# Side-chain replacements in a minibinder against a universal stress protein

The target was a universal stress protein from Pseudomonadota.

Target sequence: MYKHILVALDGSDTSDLALQEAIKLAREMESQLRIVHVVDFAAPNWDTEFINVVEILEAMSKSGEAILNKASSVALEAGITAETRLMKIESLGQRINEAIAEEADKWPADLIVLGTHGRRGFSHLLQGSVAEGVVRVATKPVLLIRGK

Starting binder sequence: QDYLVFIKDEDGNVGVFRPDGPDGEELDEGFPEEKEASEESEEEARELLEEAGLSEDEVEAIASRYHDIYEENPGMNAATALLRAADEYFASQ

Structure prediction before any mutation:
Amino acid sequence: MYKHILVALDGSDTSDLALQEAIKLAREMESQLRIVHVVDFAAPNWDTEFINVVEILEAMSKSGEAILNKASSVALEAGITAETRLMKIESLGQRINEAIAEEADKWPADLIVLGTHGRRGFSHLLQGSVAEGVVRVATKPVLLIRGK
Amino acid sequence: QDYLVFIKDEDGNVGVFRPDGPDGEELDEGFPEEKEASEESEEEARELLEEAGLSEDEVEAIASRYHDIYEENPGMNAATALLRAADEYFASQ
């Protein structure tokens, strides 16, 4: 039985579909829902702008919190009080998919829910995508919600 | 390799894959999200699991859990029952 459902969002329409499915499952199974968003602080090239670093990190954080606040409101409207977590990658070499899989191990999650794009069939997941990466490294079941 | 990947599209079609198994094909008619779990959908679930490359023993074990789940939960959605049946099976391994 899935007691802990983890859904990861990036603010896209496809991740909104994944959120709706995660909420539906959490209601049907009386599960706890955790909604996460990953901000990659290591992605920008910081070696050229000292003054802009704090402002850029704050903007990335505010954007991520807005995604989570909207998602939390959607869940609450559907009758689910979800936990939210803004996750920050601060280490070179860590990927978004690894951060998601690590959170799923630590909470722990019983199911990971993600949005994805692509053609029909598992082999047609977009190479290098977050969804493809999570499937490769996860130790938990994954539900992918495919958008157009 | 101790779990399944489920893919659901906007039309409600459900594909099932192993992370390192053969490519599964979503059924043309799909395993609709709205379909109620029942004896009829149990056979459709067996076919989906076979297409995903599960062994006969795995298919039977998951299908047995699927049966128990819908008997205990009248009106449960078929895709939800399958997801739960698979989870209970692999968690027990």

All structures and outcomes described here were predicted by computation, and none was checked by experiment.

## The binder's loop at position 24 and its third helix

The first variant, p.Gly24Leu, placed a hydrophobic side chain in a binder loop where glycine had no consistent contact with the target. It was predicted to bind about as tightly as the starting design, which remained the baseline. Leu24 rested against target Leu126, but binder Asp23 lost its packing on target Ser123, and binder Asp28 its salt bridge to target Arg120. The gain and losses may have cancelled out.

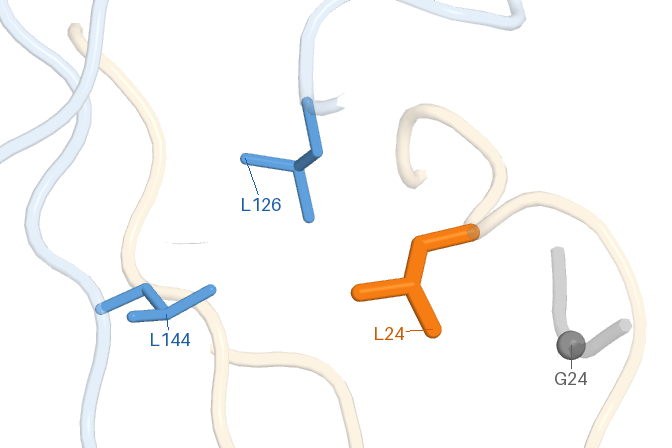
The p.Gly24Leu site, with the old binder overlaid on the new pose, the old residue in gray, the new side chain in orange, and target Leu126 and Leu144 in blue. These views use one predicted model apiece and draw its polar contacts as dashes; the discussion ignores those that don't recur across predictions.

In the binder's third helix, p.Leu83Phe replaced a leucine that packed against target Tyr2 and Leu25 and made a backbone hydrogen bond to Tyr2. The replacement was predicted to be harmful. The complex could not be modelled reliably, so the cause was uncertain, though a rigid aromatic ring may have been too bulky for the space.

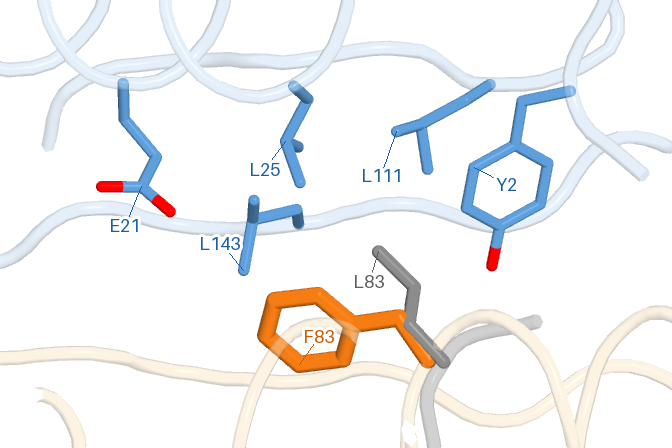
The p.Leu83Phe replacement beside target Tyr2, Leu25, Leu111 and Leu143.

One helical turn along, p.Asp87Arg reversed the charge of a binder aspartate that touched target Tyr2 and hydrogen-bonded to the backbone of target Met1. This variant was predicted to bind more weakly. No dependable arrangement emerged; arginine may have given up the hydrogen bond without supplying anything useful in exchange.

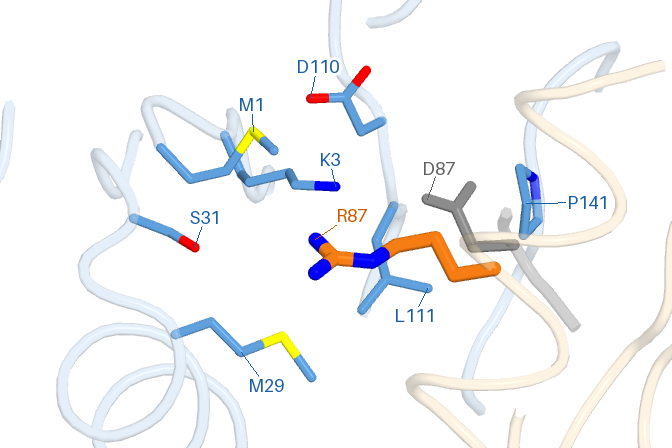
The p.Asp87Arg replacement with target Met1, Lys3, Met29 and Asp110.

A gentler replacement, p.Asp87Asn, kept the shape of the aspartate that met target Met1 and Tyr2 but removed its charge. Weaker binding was again predicted, with no trustworthy placement of the binder. Similar size and polarity were apparently not enough to stand in for aspartate.

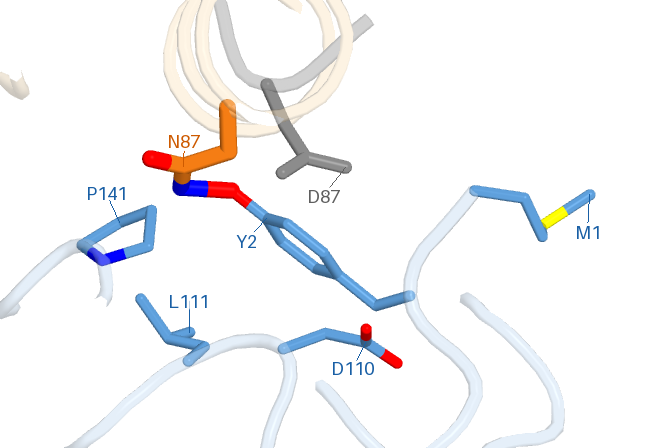
The p.Asp87Asn replacement near target Met1, Tyr2, Asp110 and Leu111.

## The binder's strands

On the binder's first strand, p.Ile7Val trimmed one carbon from a side chain lying against target Leu144 and Arg146. The change was predicted to be harmless but offered no clear gain and was not kept. Val7 touched target Leu125 and Leu144, while binder Val5 picked up target Phe122. Valine and isoleucine are both hydrophobic, beta-branched and well suited to strands, which probably explained the tolerance.

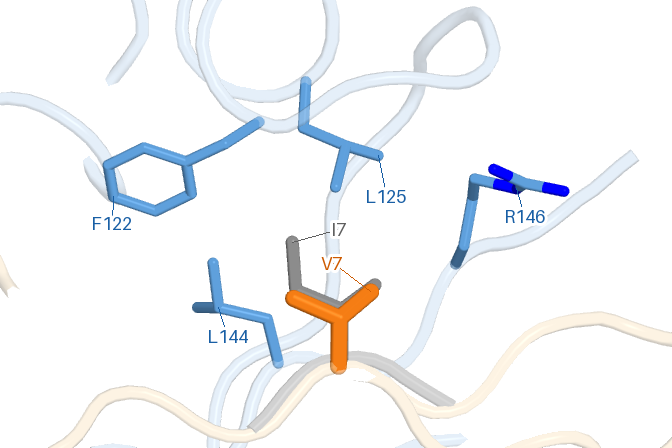
The p.Ile7Val replacement among target Phe122, Leu125, Leu144 and Arg146.

Next to it, p.Phe6Leu removed a binder ring that covered target Leu143, at a residue whose backbone paired with target Val142 and Leu144. The variant was predicted to bind more weakly, and its bound geometry was uncertain. Leucine can make the same backbone hydrogen bonds, so the ring's broad surface may have been needed to steady the pairing.

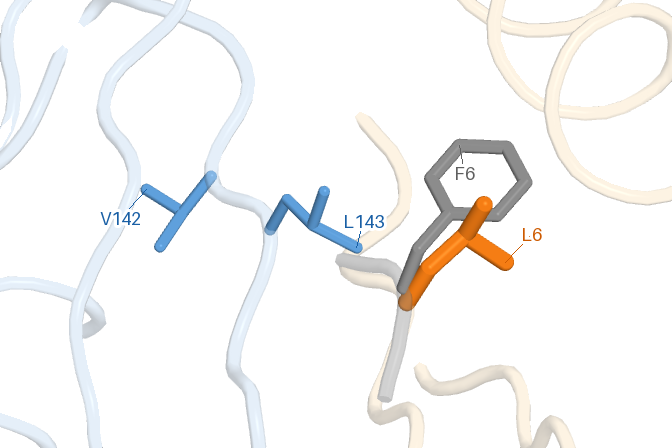
The p.Phe6Leu replacement alongside target Val142 and Leu143.

On the binder's second strand, p.Phe17Leu altered the residue that leaned on target Phe122. This replacement was predicted to be harmful. New contacts could not be assigned with confidence, but a smaller, nonaromatic side chain was plausibly a poorer partner for the target's ring.

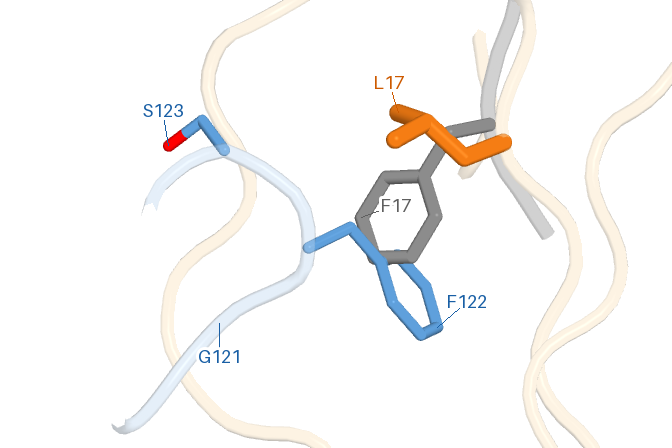
The p.Phe17Leu replacement by target Gly121, Phe122 and Ser123.

The variant p.Lys8Arg exchanged one positive side chain for another. Binder Lys8 packed against target Glu21 and formed a salt bridge with it, sat near the like-charged target Lys24, and paired its backbone with target Leu144 and Arg146. The arginine version was predicted to bind more weakly than the baseline, still the starting design. It yielded no reliable complex, leaving no contacts to explain the result.

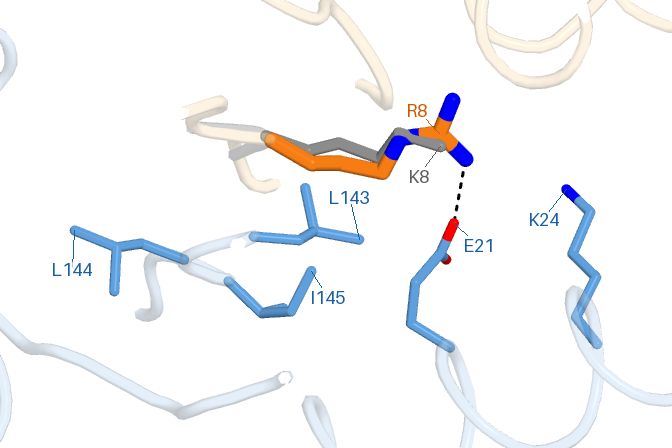
The p.Lys8Arg replacement with target Glu21, Lys24, Leu144 and Ile145.

## The third helix and the start of the first strand

With p.Asp87Met, a flexible, nonpolar side chain took the place of the binder aspartate that contacted target Met1 and Tyr2. This variant was predicted to bind far more tightly and became the baseline.

Met87 settled against target Lys3, Met29, Asp110 and Leu111. Binder Leu83 also reached target Met29 and Leu111, and binder Glu88 met target Lys3. Several contacts disappeared: the hydrogen bond from Leu83 to target Tyr2, and those from binder Asp23 and Asp28 to target Ser123 and Arg120. The likely gain was a shared hydrophobic patch, which methionine could fill in a way that aspartate, asparagine and arginine could not. Even a charged residue such as lysine offers a hydrocarbon stem for this kind of packing.

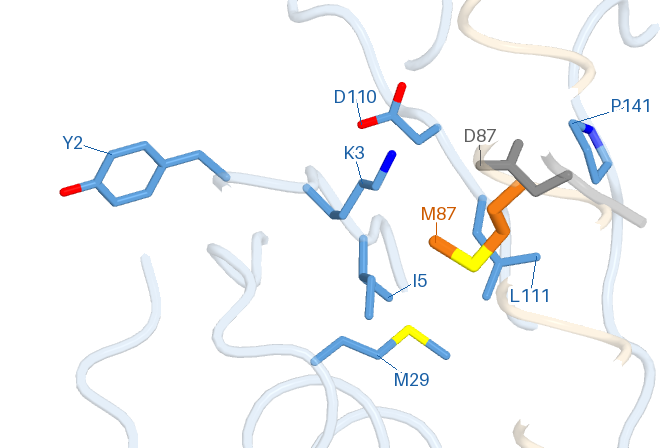
The p.Asp87Met replacement amid target Tyr2, Lys3, Met29, Asp110 and Leu111.

On this new baseline, p.Leu4His introduced a polar ring into the binder's first strand, where leucine made a backbone hydrogen bond with target Val142. The prediction was for much weaker binding, and Leu4 stayed. The backbone bond survived, binder Asp9 gained a salt bridge to target Arg146, and binder Glu10 touched target Leu17. However, binder Lys8 lost target Ile145, and binder Leu83 lost target Leu25 and Met29. Contacts at position 4 did not explain the drop; histidine may have disturbed the binder's own packing and shifted distant parts of the interface.

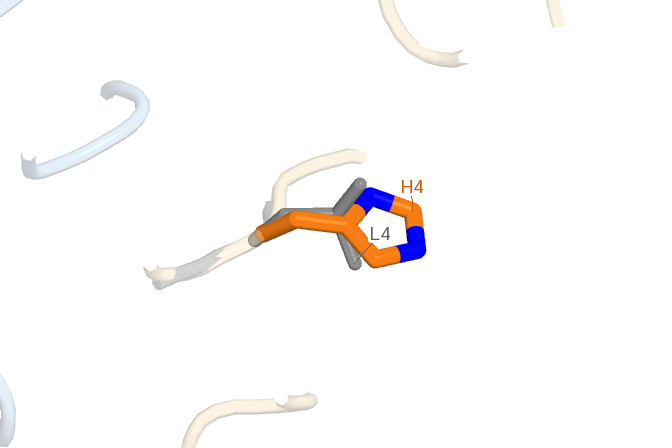
The p.Leu4His replacement, with no target residue near enough to be drawn.

## The loop near target Phe122 and Ser123

The replacement p.Gly24Ala added a methyl group to the binder's loop glycine, which still had no regular partner on the target. It was predicted to be harmless, and the baseline did not change. Ala24 only grazed target Phe122. Hydrogen bonds appeared from binder Tyr3, Asp23 and Glu25 to target Ala138, Ser123 and His124, respectively. Such bonds may have added little because they replaced bonds to water.

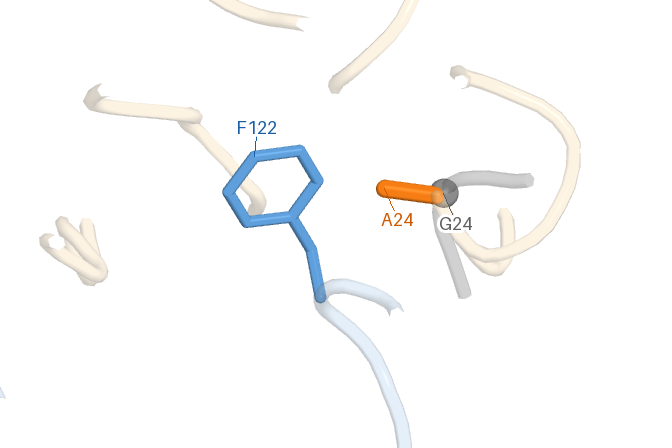
The p.Gly24Ala replacement next to target Phe122.

At the same unengaged glycine, p.Gly24Asp introduced a negative charge. This replacement was predicted to be helpful and joined Met87 in the baseline. Asp24 made only glancing contact with target Ser123, too little to account for the gain. Since neither leucine nor alanine had helped, an effect of aspartate's charge or its influence on loop shape seemed likelier than the mere removal of glycine.

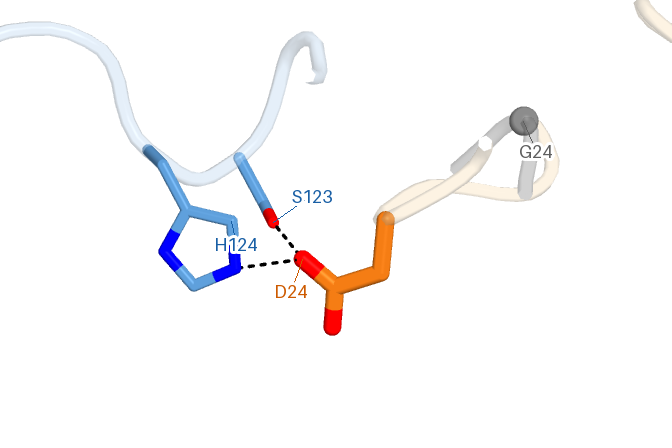
The p.Gly24Asp replacement near target Ser123 and His124, with the old binder overlaid on the new pose.

## The helix face, the paired strand and the amino terminus

The variant p.Met87Asp returned aspartate to the binder position where methionine packed against target Lys3, Met29, Asp110 and Leu111. It was predicted to bind far more weakly, so Met87 was retained. The binder no longer had a well-defined placement, which suggested that nonpolar packing here remained central even with Asp24 present.

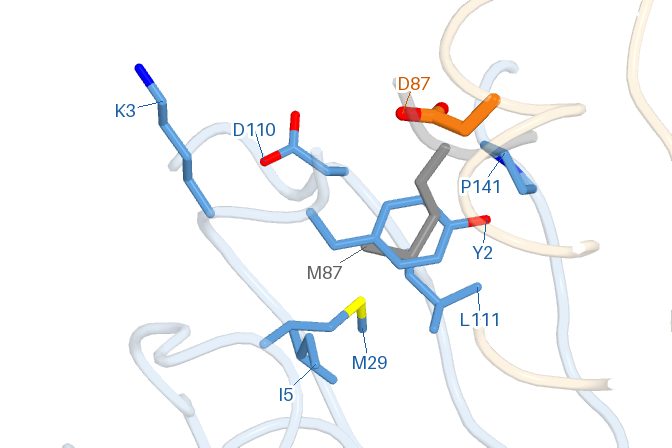
The p.Met87Asp replacement facing target Lys3, Met29, Asp110 and Leu111.

Next, p.Lys8Arg was tried on the baseline carrying Asp24 and Met87. Binder Lys8 had its earlier contacts, including the salt bridge to target Glu21, and also touched target Ile145. This time predicted binding was essentially unchanged, and lysine stayed. Arg8 preserved the salt bridge, packing and backbone pairing without the close approach to target Lys24, while binder Asp24 engaged target Phe122 and Ser123. A better-anchored interface may have absorbed a change that the starting design could not, so a replacement's effect can depend on its background.

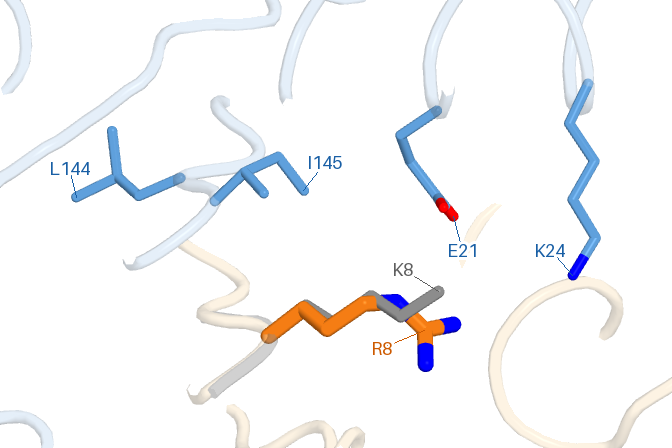
The p.Lys8Arg replacement beside target Glu21, Lys24, Leu144 and Ile145.

Near the binder's amino terminus, p.Asp2Ala removed the charge from a residue with no persistent target contact. The variant was predicted to bind more tightly and became the baseline. Ala2 formed backbone hydrogen bonds with target Val135 and Ala138 and nestled against target Val135 and Val142. Binder Gln1 also bonded to the backbone of Ala138, and binder Glu10 gained a salt bridge to target Arg146. Meanwhile, binder Tyr3 gave up its hydrogen bond to Val135 and its packing on target Ala138 and Pro141. A small nonpolar residue probably let the terminus lie against the valines, where burying a carboxylate would have been costly.

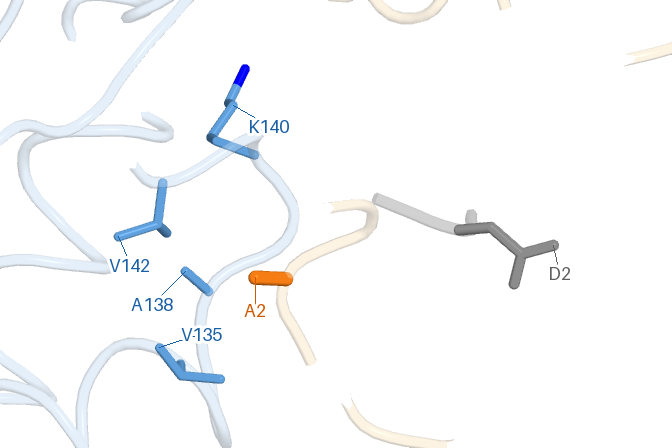
The p.Asp2Ala replacement with target Val135, Ala138, Lys140 and Val142, the old binder overlaid on the new pose.

## The interface as a whole

The best design combined p.Asp2Ala, p.Gly24Asp and p.Asp87Met. It was predicted to bind far more tightly than the starting design, and its interface was modelled with confidence.

Final binder sequence: QAYLVFIKDEDGNVGVFRPDGPDDEELDEGFPEEKEASEESEEEARELLEEAGLSEDEVEAIASRYHDIYEENPGMNAATALLRAAMEYFASQ

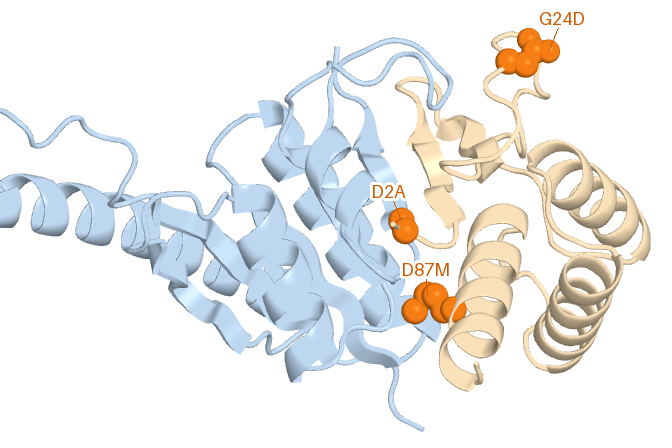
The whole final complex, with the target in pale blue, the binder in pale orange and the side chains that differ from the start as orange spheres.

The predictions favored a binder that paired its first strand with the backbone of target Val142, Leu144 and Arg146 and surrounded that pairing with hydrophobic contacts. Phenylalanine was preferred to leucine at binder positions 6 and 17, facing target Leu143 and Phe122. Position 7 accepted isoleucine or valine, and position 4 strongly favored leucine over histidine. Opposite target Glu21, lysine was the safer positive residue at position 8, as arginine was tolerated only in an improved background.

The largest predicted gain came from the third helix, where binder Met87 and Leu83 covered the patch around target Leu25, Met29 and Leu111. In the binder's loops, the models favored a small nonpolar residue at position 2 and, for less clear reasons, aspartate at position 24. They argued against charged or polar residues at position 87, an aromatic ring at position 83, a polar ring at position 4, and shrinking the phenylalanines at positions 6 and 17.